Designing a minibinder for a Kineococcus ThiF family adenylyltransferase

The target was a ThiF family adenylyltransferase from Kineococcus.

Target sequence: MAAPDLSLTGVPLAVRPGRRLQVGSSPRSGSVVGPLERDEVEALLALAVHGPTSATAAGARRAAALLRELTVSGAVLPGRLAAGVRRLSPGPTSRWVPDAVAWAAYDPDGPPGPERLAARRRRRVAVVGAGRTGAGLAAVLSAAGIGRVVAEDGRLVAEADVSPAGLRAEHVGSRRGSAAEQVAAEVAVPHPVRRPGRRAAREDDGPGRDGPADLVVLVDHHAARSASAQQLLAQDVPHLSVVVRDTDAVVGPLVLPGRTACLRCLDLHRTDADPGWPLALDQLSTAALSPTAAGTAHEETATATLLAGLVALQVLAHLDGLTPLARGATLEVLLPEGVVQVRRWLPHPECGCVDLPLPGTAAG

Starting binder sequence: MDYEYLDLLKNFLVLFMLYLRRFLRYMKGRKFSKEEIRRRFLKGFNKLKKEYEEKFKGFSSKDALKDYNEVVEELERFLR

All structures and outcomes described here were predicted by computation, and none was measured.

The first candidate carried L15→K and Y19→R on the binder's first helix. L15 had rested against target G352 and C353, and Y19 against target P357 and L358. With these changes, binding was predicted to drop steeply, and the starting design remained the current lead. The variant could not be placed reliably on the target. Putting charges against a largely nonpolar loop was the likely trouble, since burying a charge means stripping away its water.

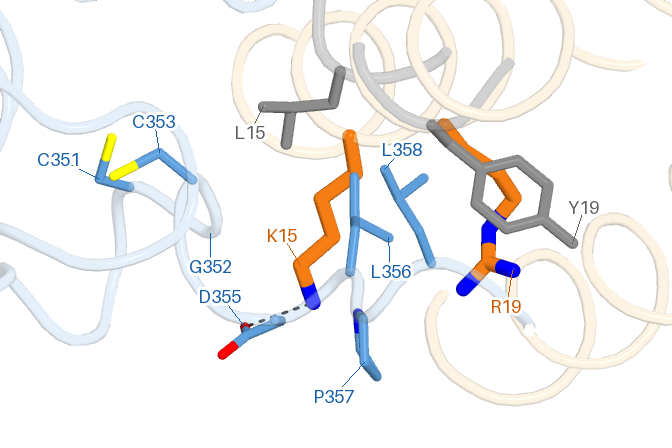
L15→K and Y19→R near target G352, C353, P357 and L358, with old side chains gray, new ones orange and target residues blue. Dashes in these pictures mark polar contacts in a single prediction; only those that persist from model to model count as bonds in the text.

The second candidate combined Y19→E, R21→T and K55→N. Y19 had lain on target P357 and L358, R21 had touched target Q235, and K55, on the second helix, had formed a salt bridge with target E350. Against the current lead, its predicted binding was judged far worse. No convincing complex emerged. Losing the aromatic ring, the arginine's reach or the salt bridge could each have contributed.

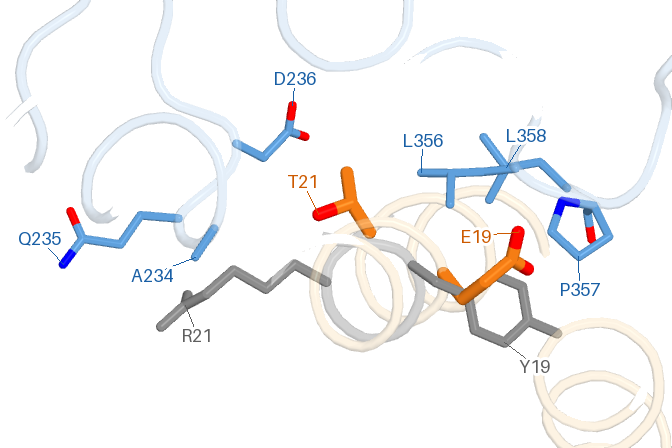
R21→T and Y19→E, overlaid on the earlier pose, near target Q235, P357 and L358.

Next came N11→K and R22→K. N11 had leaned on target R264 and hydrogen-bonded to the backbone of C351. R22 had contacted target D236 and L358 and bonded to the P257 backbone, close to the like charge of R259. The modelled grip neither tightened nor loosened appreciably, so the changes were not kept. K22 retained the backbone bond and gained a salt bridge with D236. K11, however, lost its backbone bond and put a positive charge beside R264, while the binder's D7 and K55 salt bridges disappeared. Gains and losses may have cancelled.

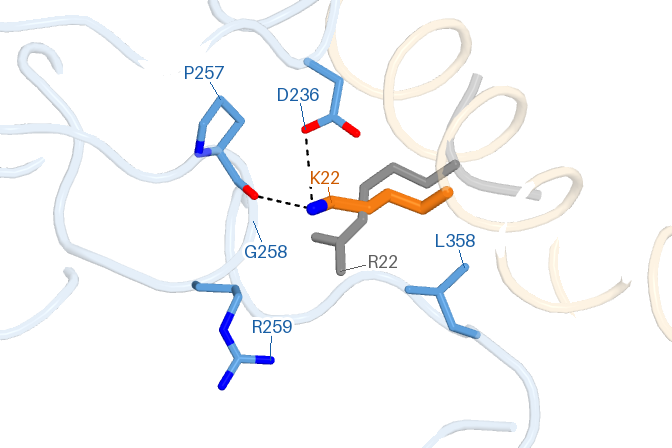
R22→K among target D236, P257, R259 and L358.

The fourth candidate paired L15→T with R22→Y, replacing the leucine on target G352 and C353 and the arginine by target D236 and P257. Binding was expected to fall sharply, and the model found no dependable placement. Threonine is short and less comfortable in a helix than leucine, and tyrosine offers no positive charge to D236, so either could have been responsible.

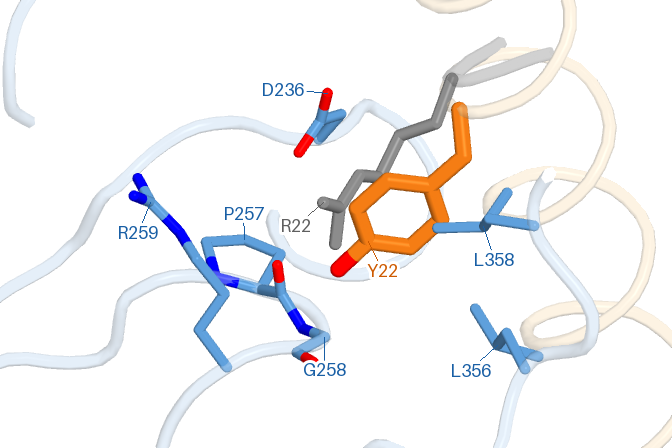
R22→Y, overlaid on the earlier pose, near target D236, P257, R259 and L358.

The fifth carried L8→G and L18→H. L8 had made no consistent contact with the target, whereas L18 had nestled among target D236, P257 and L356. Its computed binding was judged much poorer than the current lead's, with no trustworthy bound arrangement. Histidine may have been too polar for that niche, and glycine could have destabilized the helix even without touching the target.

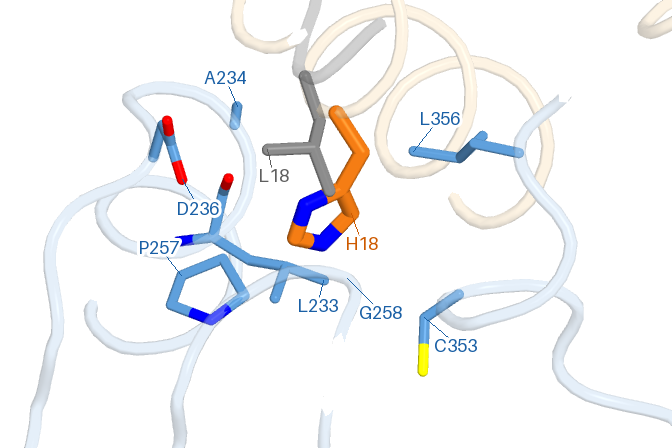
L18→H, overlaid on the earlier pose, among target L233, D236, P257 and L356.

The sixth brought together D7→F, R21→L and K55→N. D7 and K55 had formed salt bridges with target R264 and E350, and R21 had lain against target Q235. The predicted grip loosened greatly, and the binder's position became uncertain. Removing these charge pairs together was a plausible cause, although the third candidate had lost the same bridges without an overall penalty, so they were probably not the whole explanation.

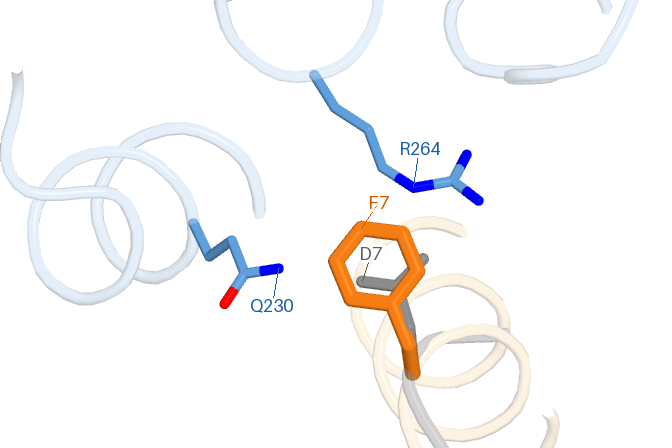
D7→F, overlaid on the earlier pose, beside target Q230 and R264.

The seventh candidate carried Y19→W and E51→R. Y19 had covered target P357 and L358, while E51, on the second helix, had no stable partner on the target. Binding was predicted to go up, and this became the current lead. W19 lay against L356 and P357 and hydrogen-bonded to the P357 backbone, and R51 reached the backbone of target D355, though R22 lost touch with L358. Tryptophan offers both a broad nonpolar face and a hydrogen-bond donor, which seemed to suit this exposed loop. The two changes shared the credit.

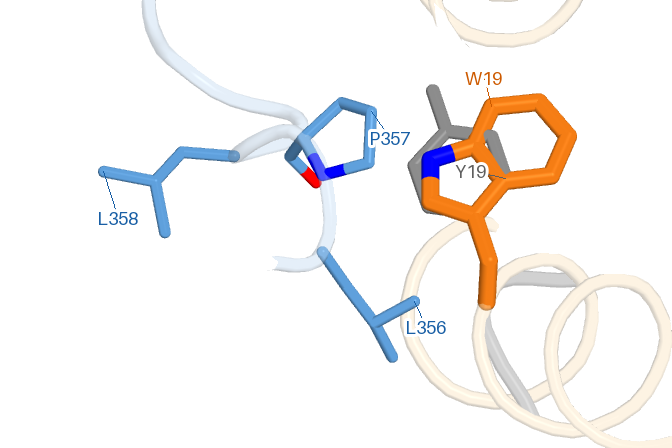
Y19→W against target L356, P357 and L358.

The eighth combined F23→L, R25→K and Y26→E. F23 had touched target P359, Y26 had touched target P359 and G360, and R25 had paired with target D236. Its predicted binding was judged about equivalent, and the current lead stayed. L23 contacted L358 and P359, K25 preserved the salt bridge, and E26 only brushed the loop. The conservative swaps apparently did the same jobs, and new contacts from W19 and R22 may have offset the lost tyrosine.

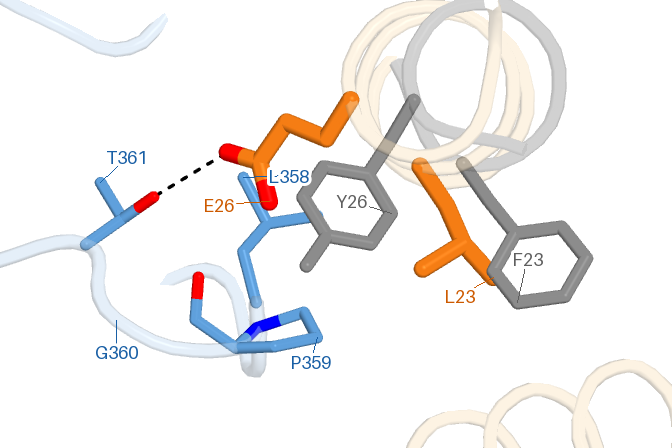
Y26→E and F23→L along target L358, P359, G360 and T361.

The ninth carried K10→F, M17→F and R21→A. K10 had grazed target Q230, M17 had rested on target A234, and R21 on target Q235. The modelled grip weakened drastically, leaving no credible docking position. Rigid rings may have fitted poorly against this target helix, or alanine may have been too short to replace the arginine.

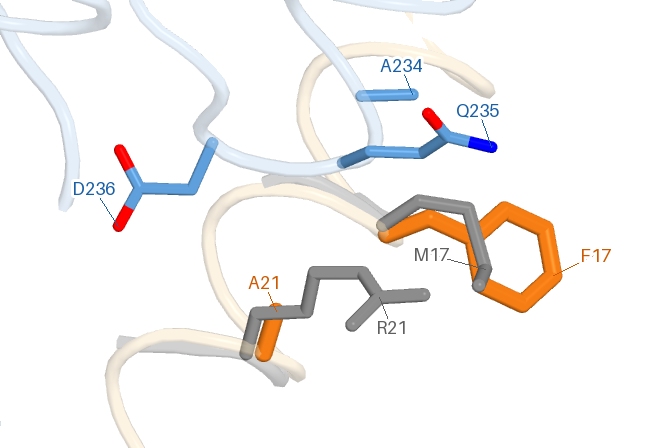
R21→A and M17→F, overlaid on the earlier pose, beside target A234, Q235 and D236.

The tenth tried K10→Q, R21→Y and L48→F. K10 had only skimmed target Q230, R21 had met target Q235, and L48, on the second helix, had sat against target P357. Binding was expected to go down, and the changes were dropped. Q10 remained marginal, Y21 made only glancing contact with Q235 and D236, and F48 touched L356 instead of P357. Binder L15 also lost L356, and F23 lost P359, suggesting that the bulkier residues had disturbed the fit along the loop.

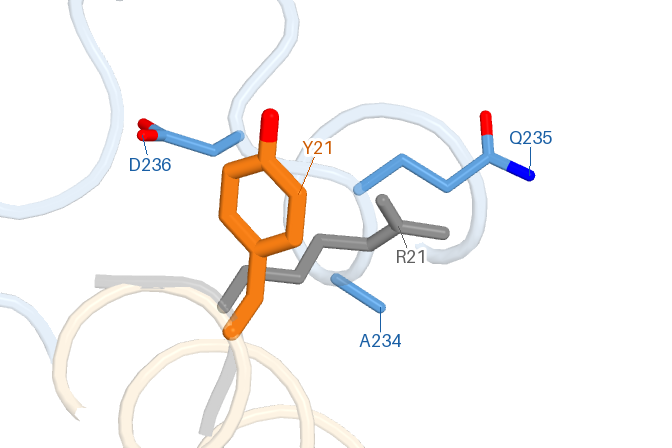
R21→Y beside target A234, Q235 and D236.

The eleventh paired L15→M with R22→K. In the current lead, L15 had contacted target G352, C353 and L356, while R22 had only loosely approached target D236, P257 and G258. Its computed binding was judged better, making it the current lead. M15 stayed on C353 and L356 and reached target L233. K22 formed a salt bridge with D236, bonded to the P257 backbone and touched L358, and binder K47 gained a bond to the backbone of target G364. Lysine had made the same contacts in the third candidate, suggesting a good fit, although its effect was never isolated.

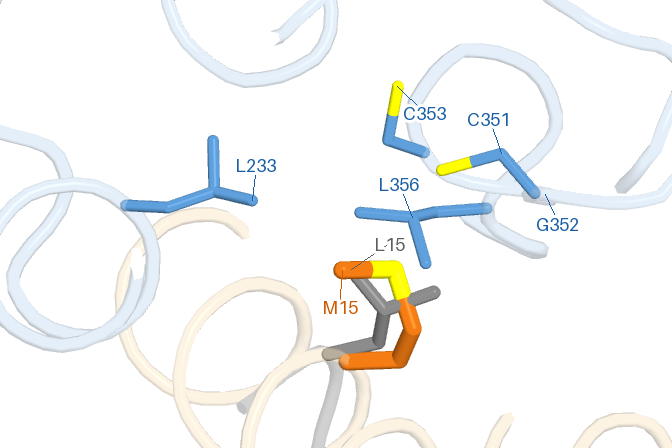
L15→M among target L233, G352, C353 and L356.

The twelfth carried N11→H, M15→L and M17→E. N11 had leaned on target R264, M15 on target L233, C353 and L356, and M17 on target A234. The predicted grip tightened, and this variant took over as the current lead. H11 lay against R264 and hydrogen-bonded to the C351 backbone, as did binder Y52. L15 returned to G352, C353 and L356, and E17 kept the A234 contact. Histidine, usually neutral, may have supplied that backbone bond without the repulsion lysine had brought. The restored leucine also suggested that methionine was not essential at 15.

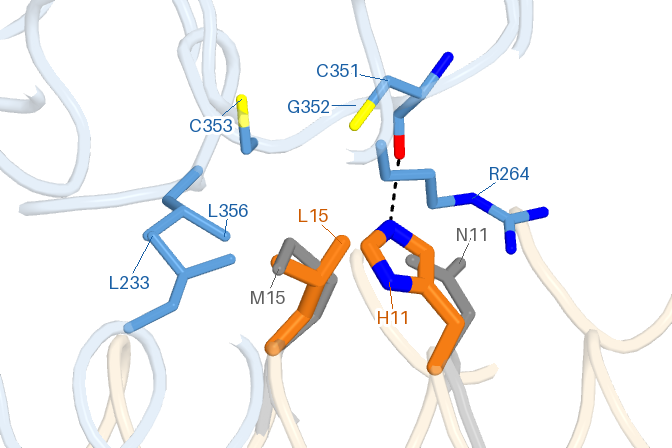
M15→L and N11→H near target R264, C351, G352, C353 and L356.

The thirteenth combined W19→E and L48→I. W19 had spanned target L356, P357 and L358 and bonded to the P357 backbone, and L48 had also touched P357. Binding was predicted to fall a long way, so the current lead stood. E19 still reached L356 and P357 but lost L358 and the hydrogen bond, and I48 shifted to target D355. R51 gained a salt bridge with D355, but D7 lost its bridge and K47 left P357. Uncovering the proline and its neighbors probably mattered, consistent with the earlier candidates that put a charge at 19.

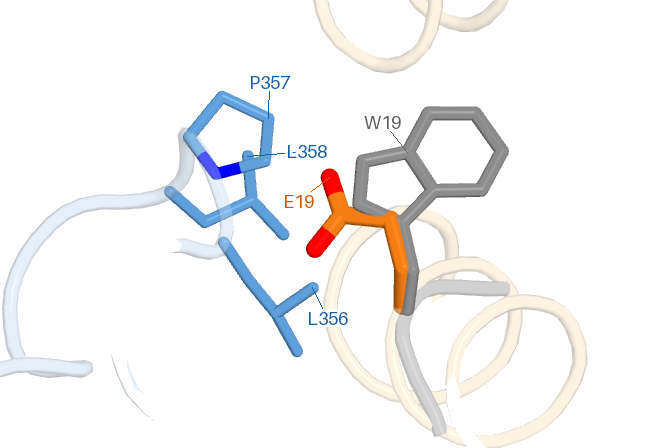
W19→E against target L356, P357 and L358.

The best design overall was the twelfth candidate, which carried N11→H, M17→E, Y19→W, R22→K and E51→R relative to the start. Its predicted binding was far better than the starting design's, and its interface was modelled with confidence.

Final binder sequence: MDYEYLDLLKHFLVLFELWLRKFLRYMKGRKFSKEEIRRRFLKGFNKLKKRYEEKFKGFSSKDALKDYNEVVEELERFLR

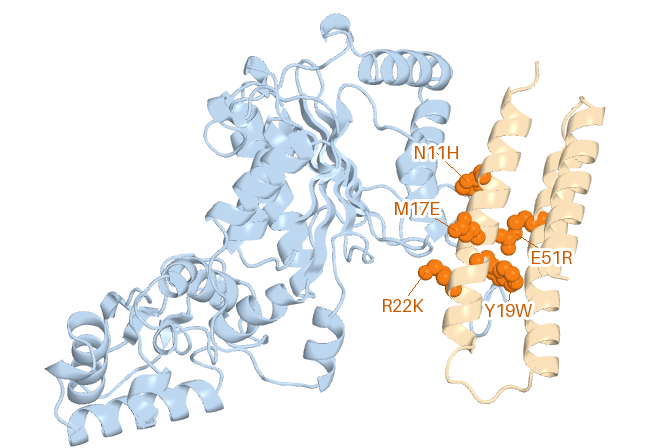
The final complex, with the target pale blue, the binder pale orange and side chains that differ from the start as orange spheres.

For this target, the predictions favored a nonpolar core on the binder's first helix: V14 and L18 against target L233 and A234, leucine or methionine at 15 over C353 and L356, and tryptophan at 19 along L356 to L358. Leucine at 48 and phenylalanine or leucine at 23 covered target P357 and P359. Around that core they favored lysine at 22 and a positive residue at 25 facing target D236, arginine at 21 on Q235, and histidine at 11 by R264 and C351. D7 and K55 supplied flanking salt bridges, while K47, R51 and Y52 bonded to exposed target backbone. Positions 17 and 26 tolerated glutamate.

The predictions argued against charged or polar replacements at 15, 18 and 19, tyrosine at 22, a helix-weakening glycine, and the substitutions tried at 21 and 48. Because every candidate carried several changes, these preferences were inferred from combinations, and the need for nonpolar cover at 15 and 19 had the most consistent support.